Substitutions in a nanobody designed against an EfeO-type cupredoxin-like protein

The target was an EfeO-type cupredoxin-like domain-containing protein from Alphaproteobacteria.

Target sequence: MGWSRIRILAVCGAAAAQLIASGPVEAKDEQIFQLNIKGNGVPSHQRTIRVTRGDAASIEAQADRPIVLHVHGLKIELEVKPGVPTRVRIPTRATGRFRVELHERGAAAKADHHGAPLAFVEIMPK

Starting nanobody, numbered sequentially: EVQLVESGGGLVQAGGSLRLSCVASGITVLSSTIAWYRQPPGNERDWVATIYRDETYYADSVKGRFTVSRDNAKNTLYLQMNSLEPEDTATYYCWDFSNNIWGQGTLVTVSS

All structures and changes in binding were predicted by computation, and none was measured.

Trial 1. With Tyr57Leu + Phe97Trp, the modelled interface deteriorated sharply relative to the starting design. In the nanobody's CDR2, Tyr57 had rested against target Lys81 and Pro82 and hydrogen-bonded to Arg105, while Phe97 in CDR3 had covered target Ile37, Gln62, Ala63 and Asp64. The variant had no reliable binding pose, and the effects of the two substitutions could not be separated.

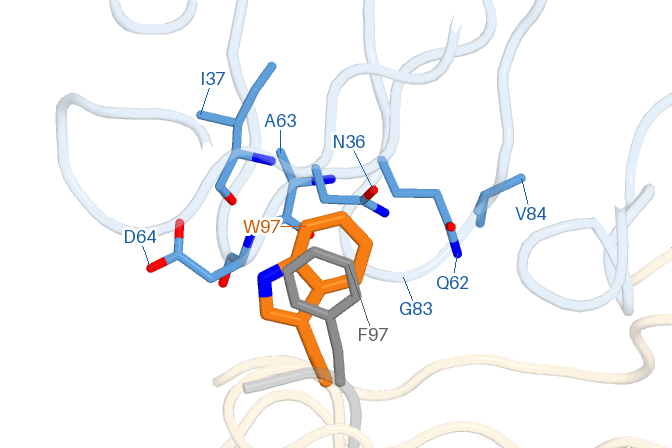
Phe97Trp overlaid on the earlier pose, with the old side chain in gray, the new in orange, and target residues including Ile37 and Gln62 in blue. These views use one predicted model apiece and draw its polar contacts as dashes; some don't hold up in repeat predictions, and the text doesn't count them.

Trial 2. Tyr52Ile was predicted to be strongly deleterious. This CDR2 tyrosine had lain against target Arg65, Pro66 and Pro82, and with isoleucine the nanobody could not be placed with confidence. Aromatic rings stack well on proline and arginine, so a shorter, branched side chain probably lacked the necessary flat surface.

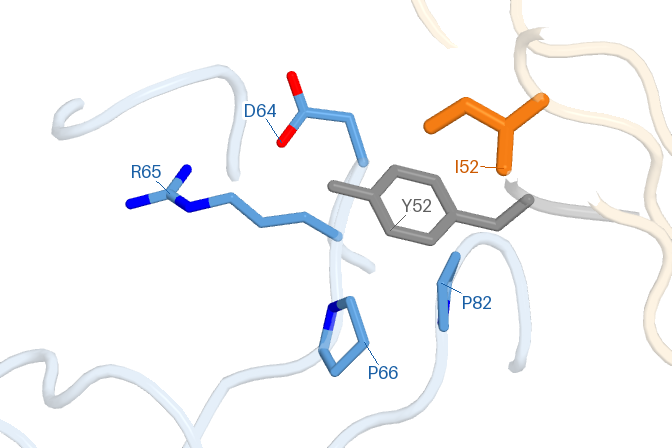
Tyr52Ile beside target Arg65, Pro66 and Pro82.

Trial 3. Phe97Arg caused a large deterioration of the modelled interface. No dependable arrangement replaced the ring's contacts with target Ile37 and Gln62 to Asp64. Although that aspartate offered a potential charge partner, the partly nonpolar patch seemed to suit a rigid ring better than a flexible, charged chain.

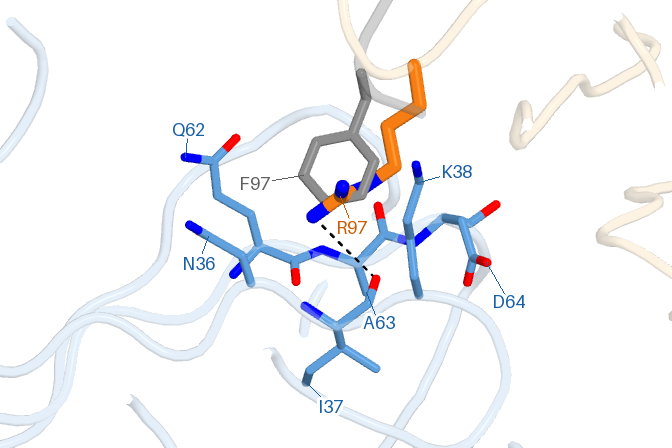
Phe97Arg with target Ile37, Gln62, Ala63 and Asp64.

Trial 4. For Tyr52Pro, the predicted effect was deleterious. The nanobody adopted a different pose, in which proline only grazed target Val84, whereas tyrosine had engaged Arg65, Pro66 and Pro82. Proline's short reach and constrained backbone could both have contributed.

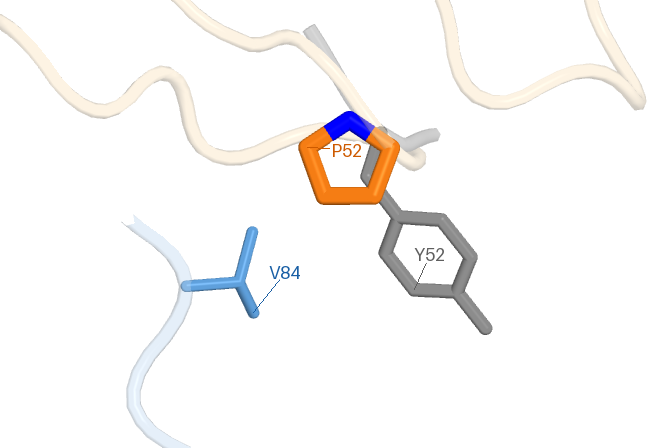
Tyr52Pro near target Val84, with the old binder overlaid on the new pose.

Trial 5. Under Tyr57Arg + Trp95Asp, the modelled interface deteriorated severely. Nanobody Tyr57 had contacted target Lys81, Pro82 and Arg105, while Trp95 in CDR3 had brushed target Gln62 and Gly83. No credible pose remained. Repulsion from the target's basic residues was one possible cause, and replacing a large ring with an acid was another.

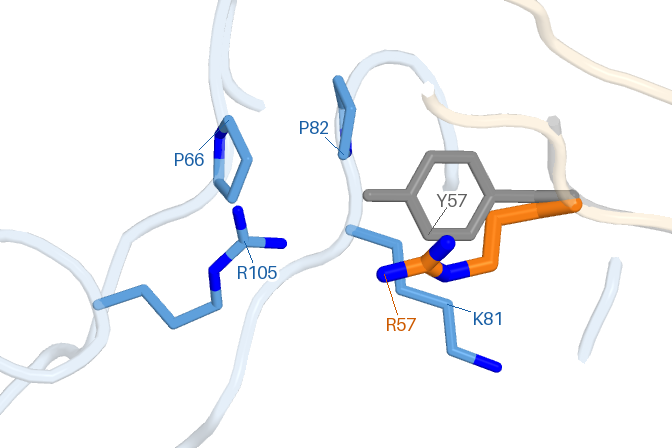
Tyr57Arg overlaid on the earlier pose, near target Lys81, Pro82 and Arg105.

Trial 6. Tyr52Lys was predicted to be highly deleterious. The ring that had met target Arg65, Pro66 and Pro82 was gone, and the binding geometry became uncertain. Lysine presumably offered the prolines less surface while bringing a positive charge close to the arginine.

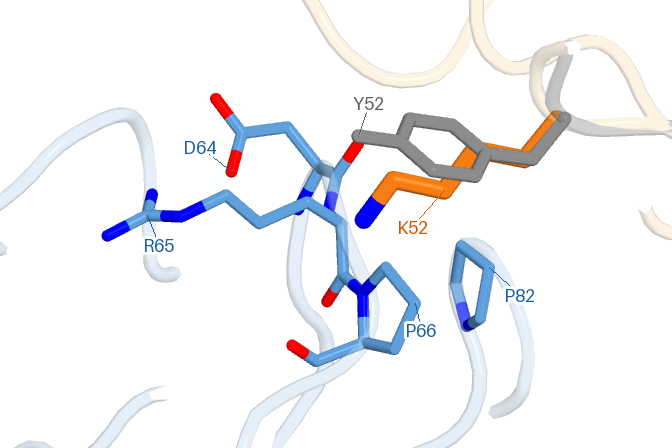
Tyr52Lys superposed on the earlier pose, with target Arg65, Pro66 and Pro82.

Trial 7. The combination Tyr52Gln + Ser98Asp was predicted to be deleterious. It removed the ring beside target Arg65, Pro66 and Pro82 and added an acid in CDR3, where serine had lightly touched target Lys38 and Asp64. Lost stacking or repulsion from that aspartate might have been responsible, but the pose was too uncertain to show either.

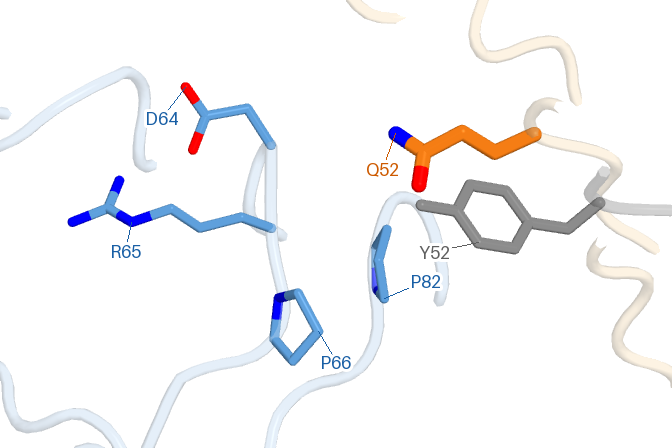
Tyr52Gln alongside target Asp64, Arg65, Pro66 and Pro82.

Trial 8. Thr33Ser + Ser98Leu led to a steep deterioration of the modelled interface. Thr33 in CDR1 had hydrogen-bonded to the backbone of target Asp64 and leaned on Pro82, whereas nanobody Ser98 had made only marginal contact. Serine retains threonine's hydroxyl but lacks its methyl group, which may have mattered. With no settled pose, however, the leucine could not be excluded as the cause.

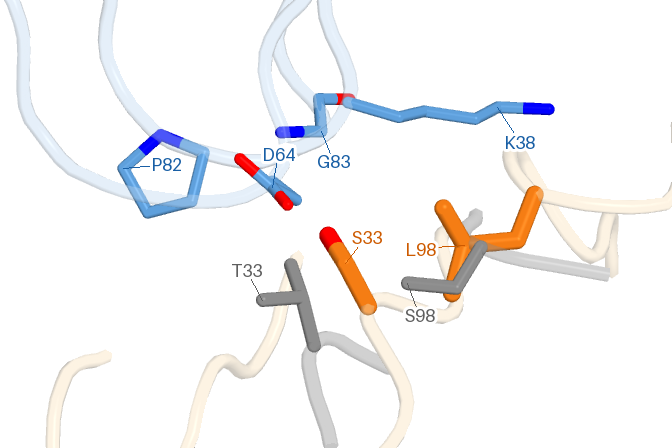
Thr33Ser + Ser98Leu with target Lys38, Asp64, Pro82 and Gly83.

Trial 9. On its own, Ser98Glu was predicted to be strongly deleterious. Serine had only skimmed target Lys38 and Asp64, yet its replacement left no well-defined complex. Repulsion from the aspartate, or the cost of burying a charge, may have outweighed any attraction to the lysine.

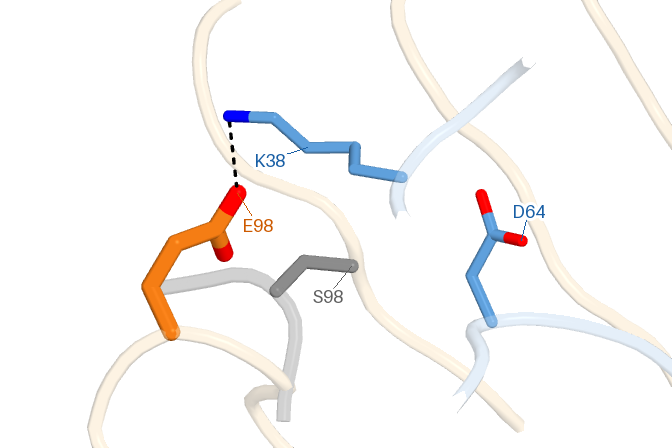
Ser98Glu next to target Lys38 and Asp64.

Trial 10. After Thr33Tyr + Ser98Trp, the modelled interface deteriorated greatly. Both small residues became bulky aromatics, one where threonine had fitted against target Asp64 and Pro82, the other near target Lys38 and Asp64. Crowding was plausible, although the new contacts could not be established and neither substitution was isolated.

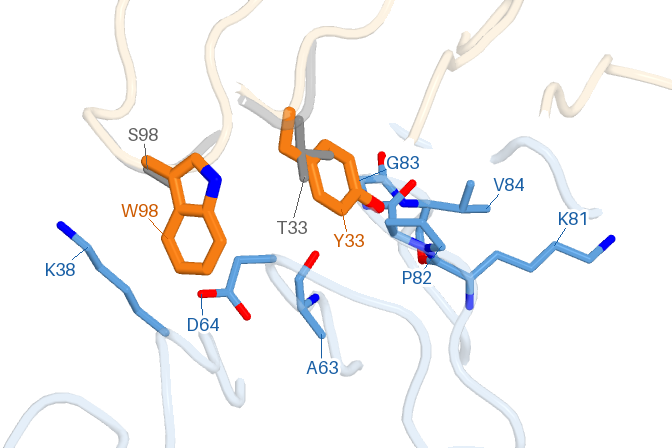
Thr33Tyr + Ser98Trp overlaid on the earlier pose, with target Lys38, Asp64 and Pro82.

Trial 11. With Val29Ile + Ser98Trp, the modelled interface improved, and this variant became the current lead. The pose shifted, and where serine had scarcely reached the target, Trp98 formed a backbone hydrogen bond to target Lys38 and lay against Lys38, Gly39 and Asp64. Position 29 in CDR1 made no persistent contact before or after. The broad indole was therefore the likelier contributor, though an indirect effect of isoleucine remained possible. The result also suggested that Thr33Tyr had been the liability in trial 10.

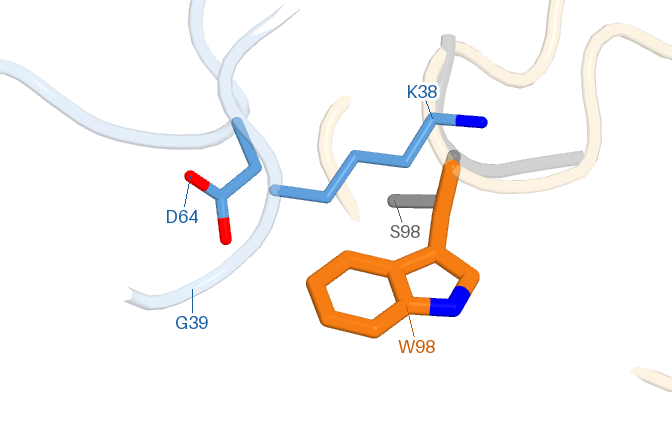
Ser98Trp beside target Lys38, Gly39 and Asp64.

Trial 12. Thr33Ala was predicted to be highly deleterious to the current lead. Alanine lacked both the hydroxyl and the extra methyl of threonine, which had bonded to the backbone of target Asp64 and touched Pro82. The absence of a trustworthy pose suggested that this small, polar contact helped to position the nanobody.

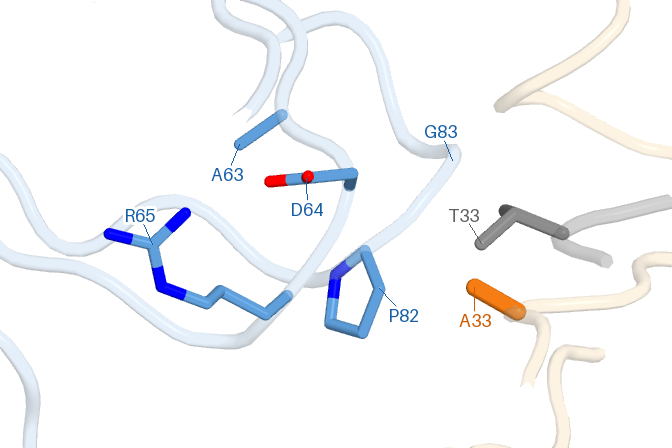
Thr33Ala among target Ala63, Asp64, Arg65 and Pro82.

Trial 13. Thr50Trp + Tyr52Lys made the modelled interface deteriorate sharply. In the current lead, Thr50 of CDR2 hydrogen-bonded to the backbone of target Pro82, and nanobody Tyr52 still met target Arg65, Pro66 and Pro82. The variant could not be positioned reliably. Since Tyr52Lys had already fared very poorly alone, little could be inferred about tryptophan at position 50.

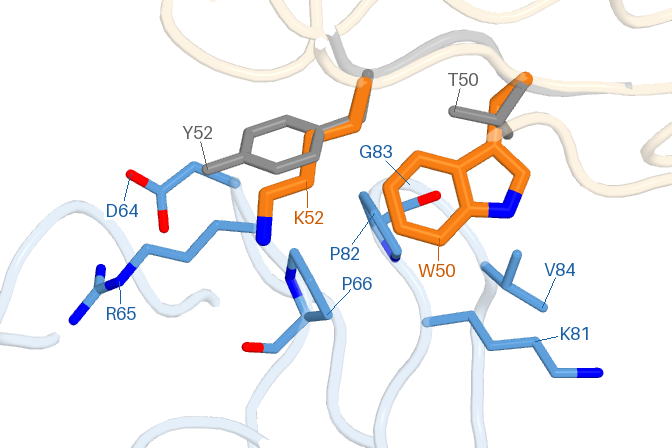
Thr50Trp + Tyr52Lys superposed on the earlier pose, near target Arg65, Pro66, Pro82 and Gly83.

Trial 14. Tyr52Trp was predicted to be beneficial and was carried forward. Tryptophan preserved the contacts with target Arg65, Pro66 and Pro82 and added a hydrogen bond to the backbone of target Asp64. An indole combines an aromatic face with an NH donor, which may explain why it helped where the non-aromatic replacements had not.

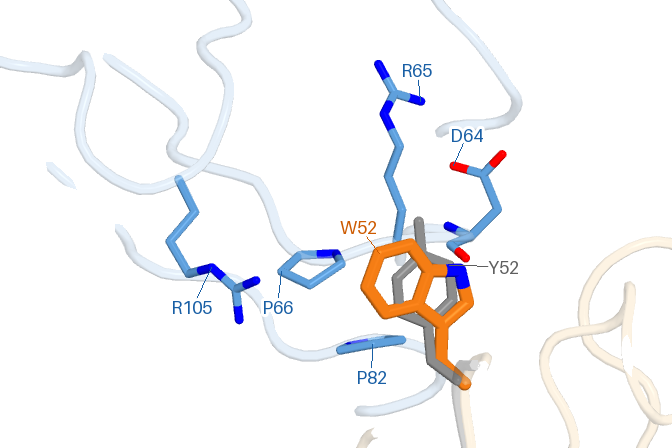
Tyr52Trp with target Asp64, Arg65, Pro66 and Pro82.

Trial 15. Tyr57Asn improved the modelled interface and joined the current lead. Asparagine gave up tyrosine's contact with target Pro82 and its hydrogen bond to Arg105, keeping Lys81 and reaching Val84. Elsewhere, nanobody Glu55 gained contact with target Pro82, and nanobody Phe97 with target Asn36. The local contacts alone did not explain the gain, but the smaller residue may have let the surfaces settle together.

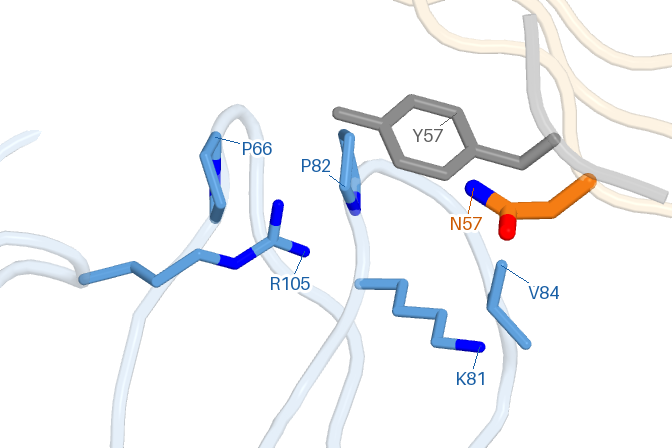
Tyr57Asn near target Lys81, Pro82, Val84 and Arg105.

Trial 16. Thr50Asn + Asn57Gly was predicted to be strongly deleterious and was not retained. Nanobody Thr50 by then touched target Gly83 and hydrogen-bonded to its backbone, while nanobody Asn57 met target Lys81 and Val84. No convincing pose emerged. Altered hydrogen-bond geometry at position 50, or lost packing and added flexibility at 57, could have been responsible.

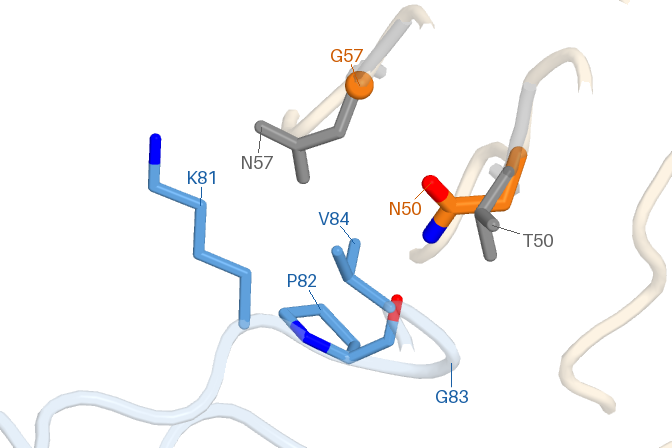
Thr50Asn + Asn57Gly overlaid on the earlier pose, with target Lys81 to Val84.

The best design was that of trial 15, carrying Val29Ile + Tyr52Trp + Tyr57Asn + Ser98Trp. Its interface was predicted with confidence and was greatly improved over that of the starting nanobody.

Final sequence: EVQLVESGGGLVQAGGSLRLSCVASGITILSSTIAWYRQPPGNERDWVATIWRDETNYADSVKGRFTVSRDNAKNTLYLQMNSLEPEDTATYYCWDFWNNIWGQGTLVTVSS

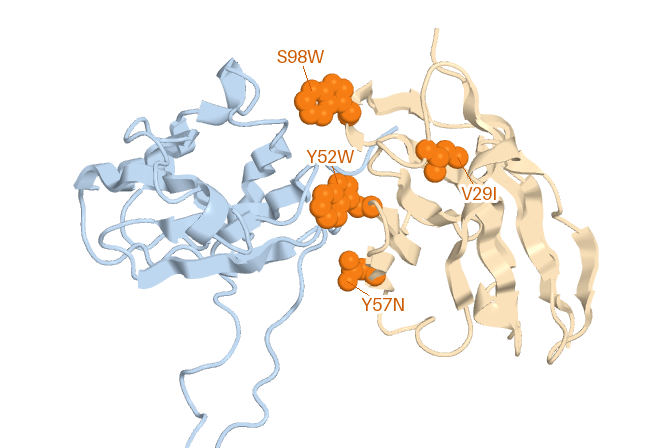
The final complex, with the target in pale blue, the nanobody in pale orange and the substituted side chains as orange spheres.

Overall, the predictions favored aromatic side chains at three nanobody positions: Trp52 against target Arg65, Pro66 and Pro82; Phe97 across target Asn36 to Lys38 and Gln62 to Asp64; and Trp98, introduced together with Ile29, against target Lys38 and Asp64.

Compact polar residues complemented these rings. Nanobody Thr33 and Thr50 hydrogen-bonded to the target backbone at Asp64 and Gly83, respectively, and asparagine was preferred to tyrosine at position 57. In the final model, nanobody Glu55 also formed a salt bridge with target Arg105, framework Trp47 lay on target Val84 and Pro85, and nanobody Tyr37 and Trp95 met target Gln62, although none of these four was varied alone.

The predictions disfavored non-aromatic residues at nanobody position 52, arginine at 97, an acid at 98 and alanine at 33. The other unfavorable substitutions occurred only in pairs, so the evidence against each was weaker. What the models favored was broad ring packing supported by hydrogen bonds to the target backbone, without added charge at the interface.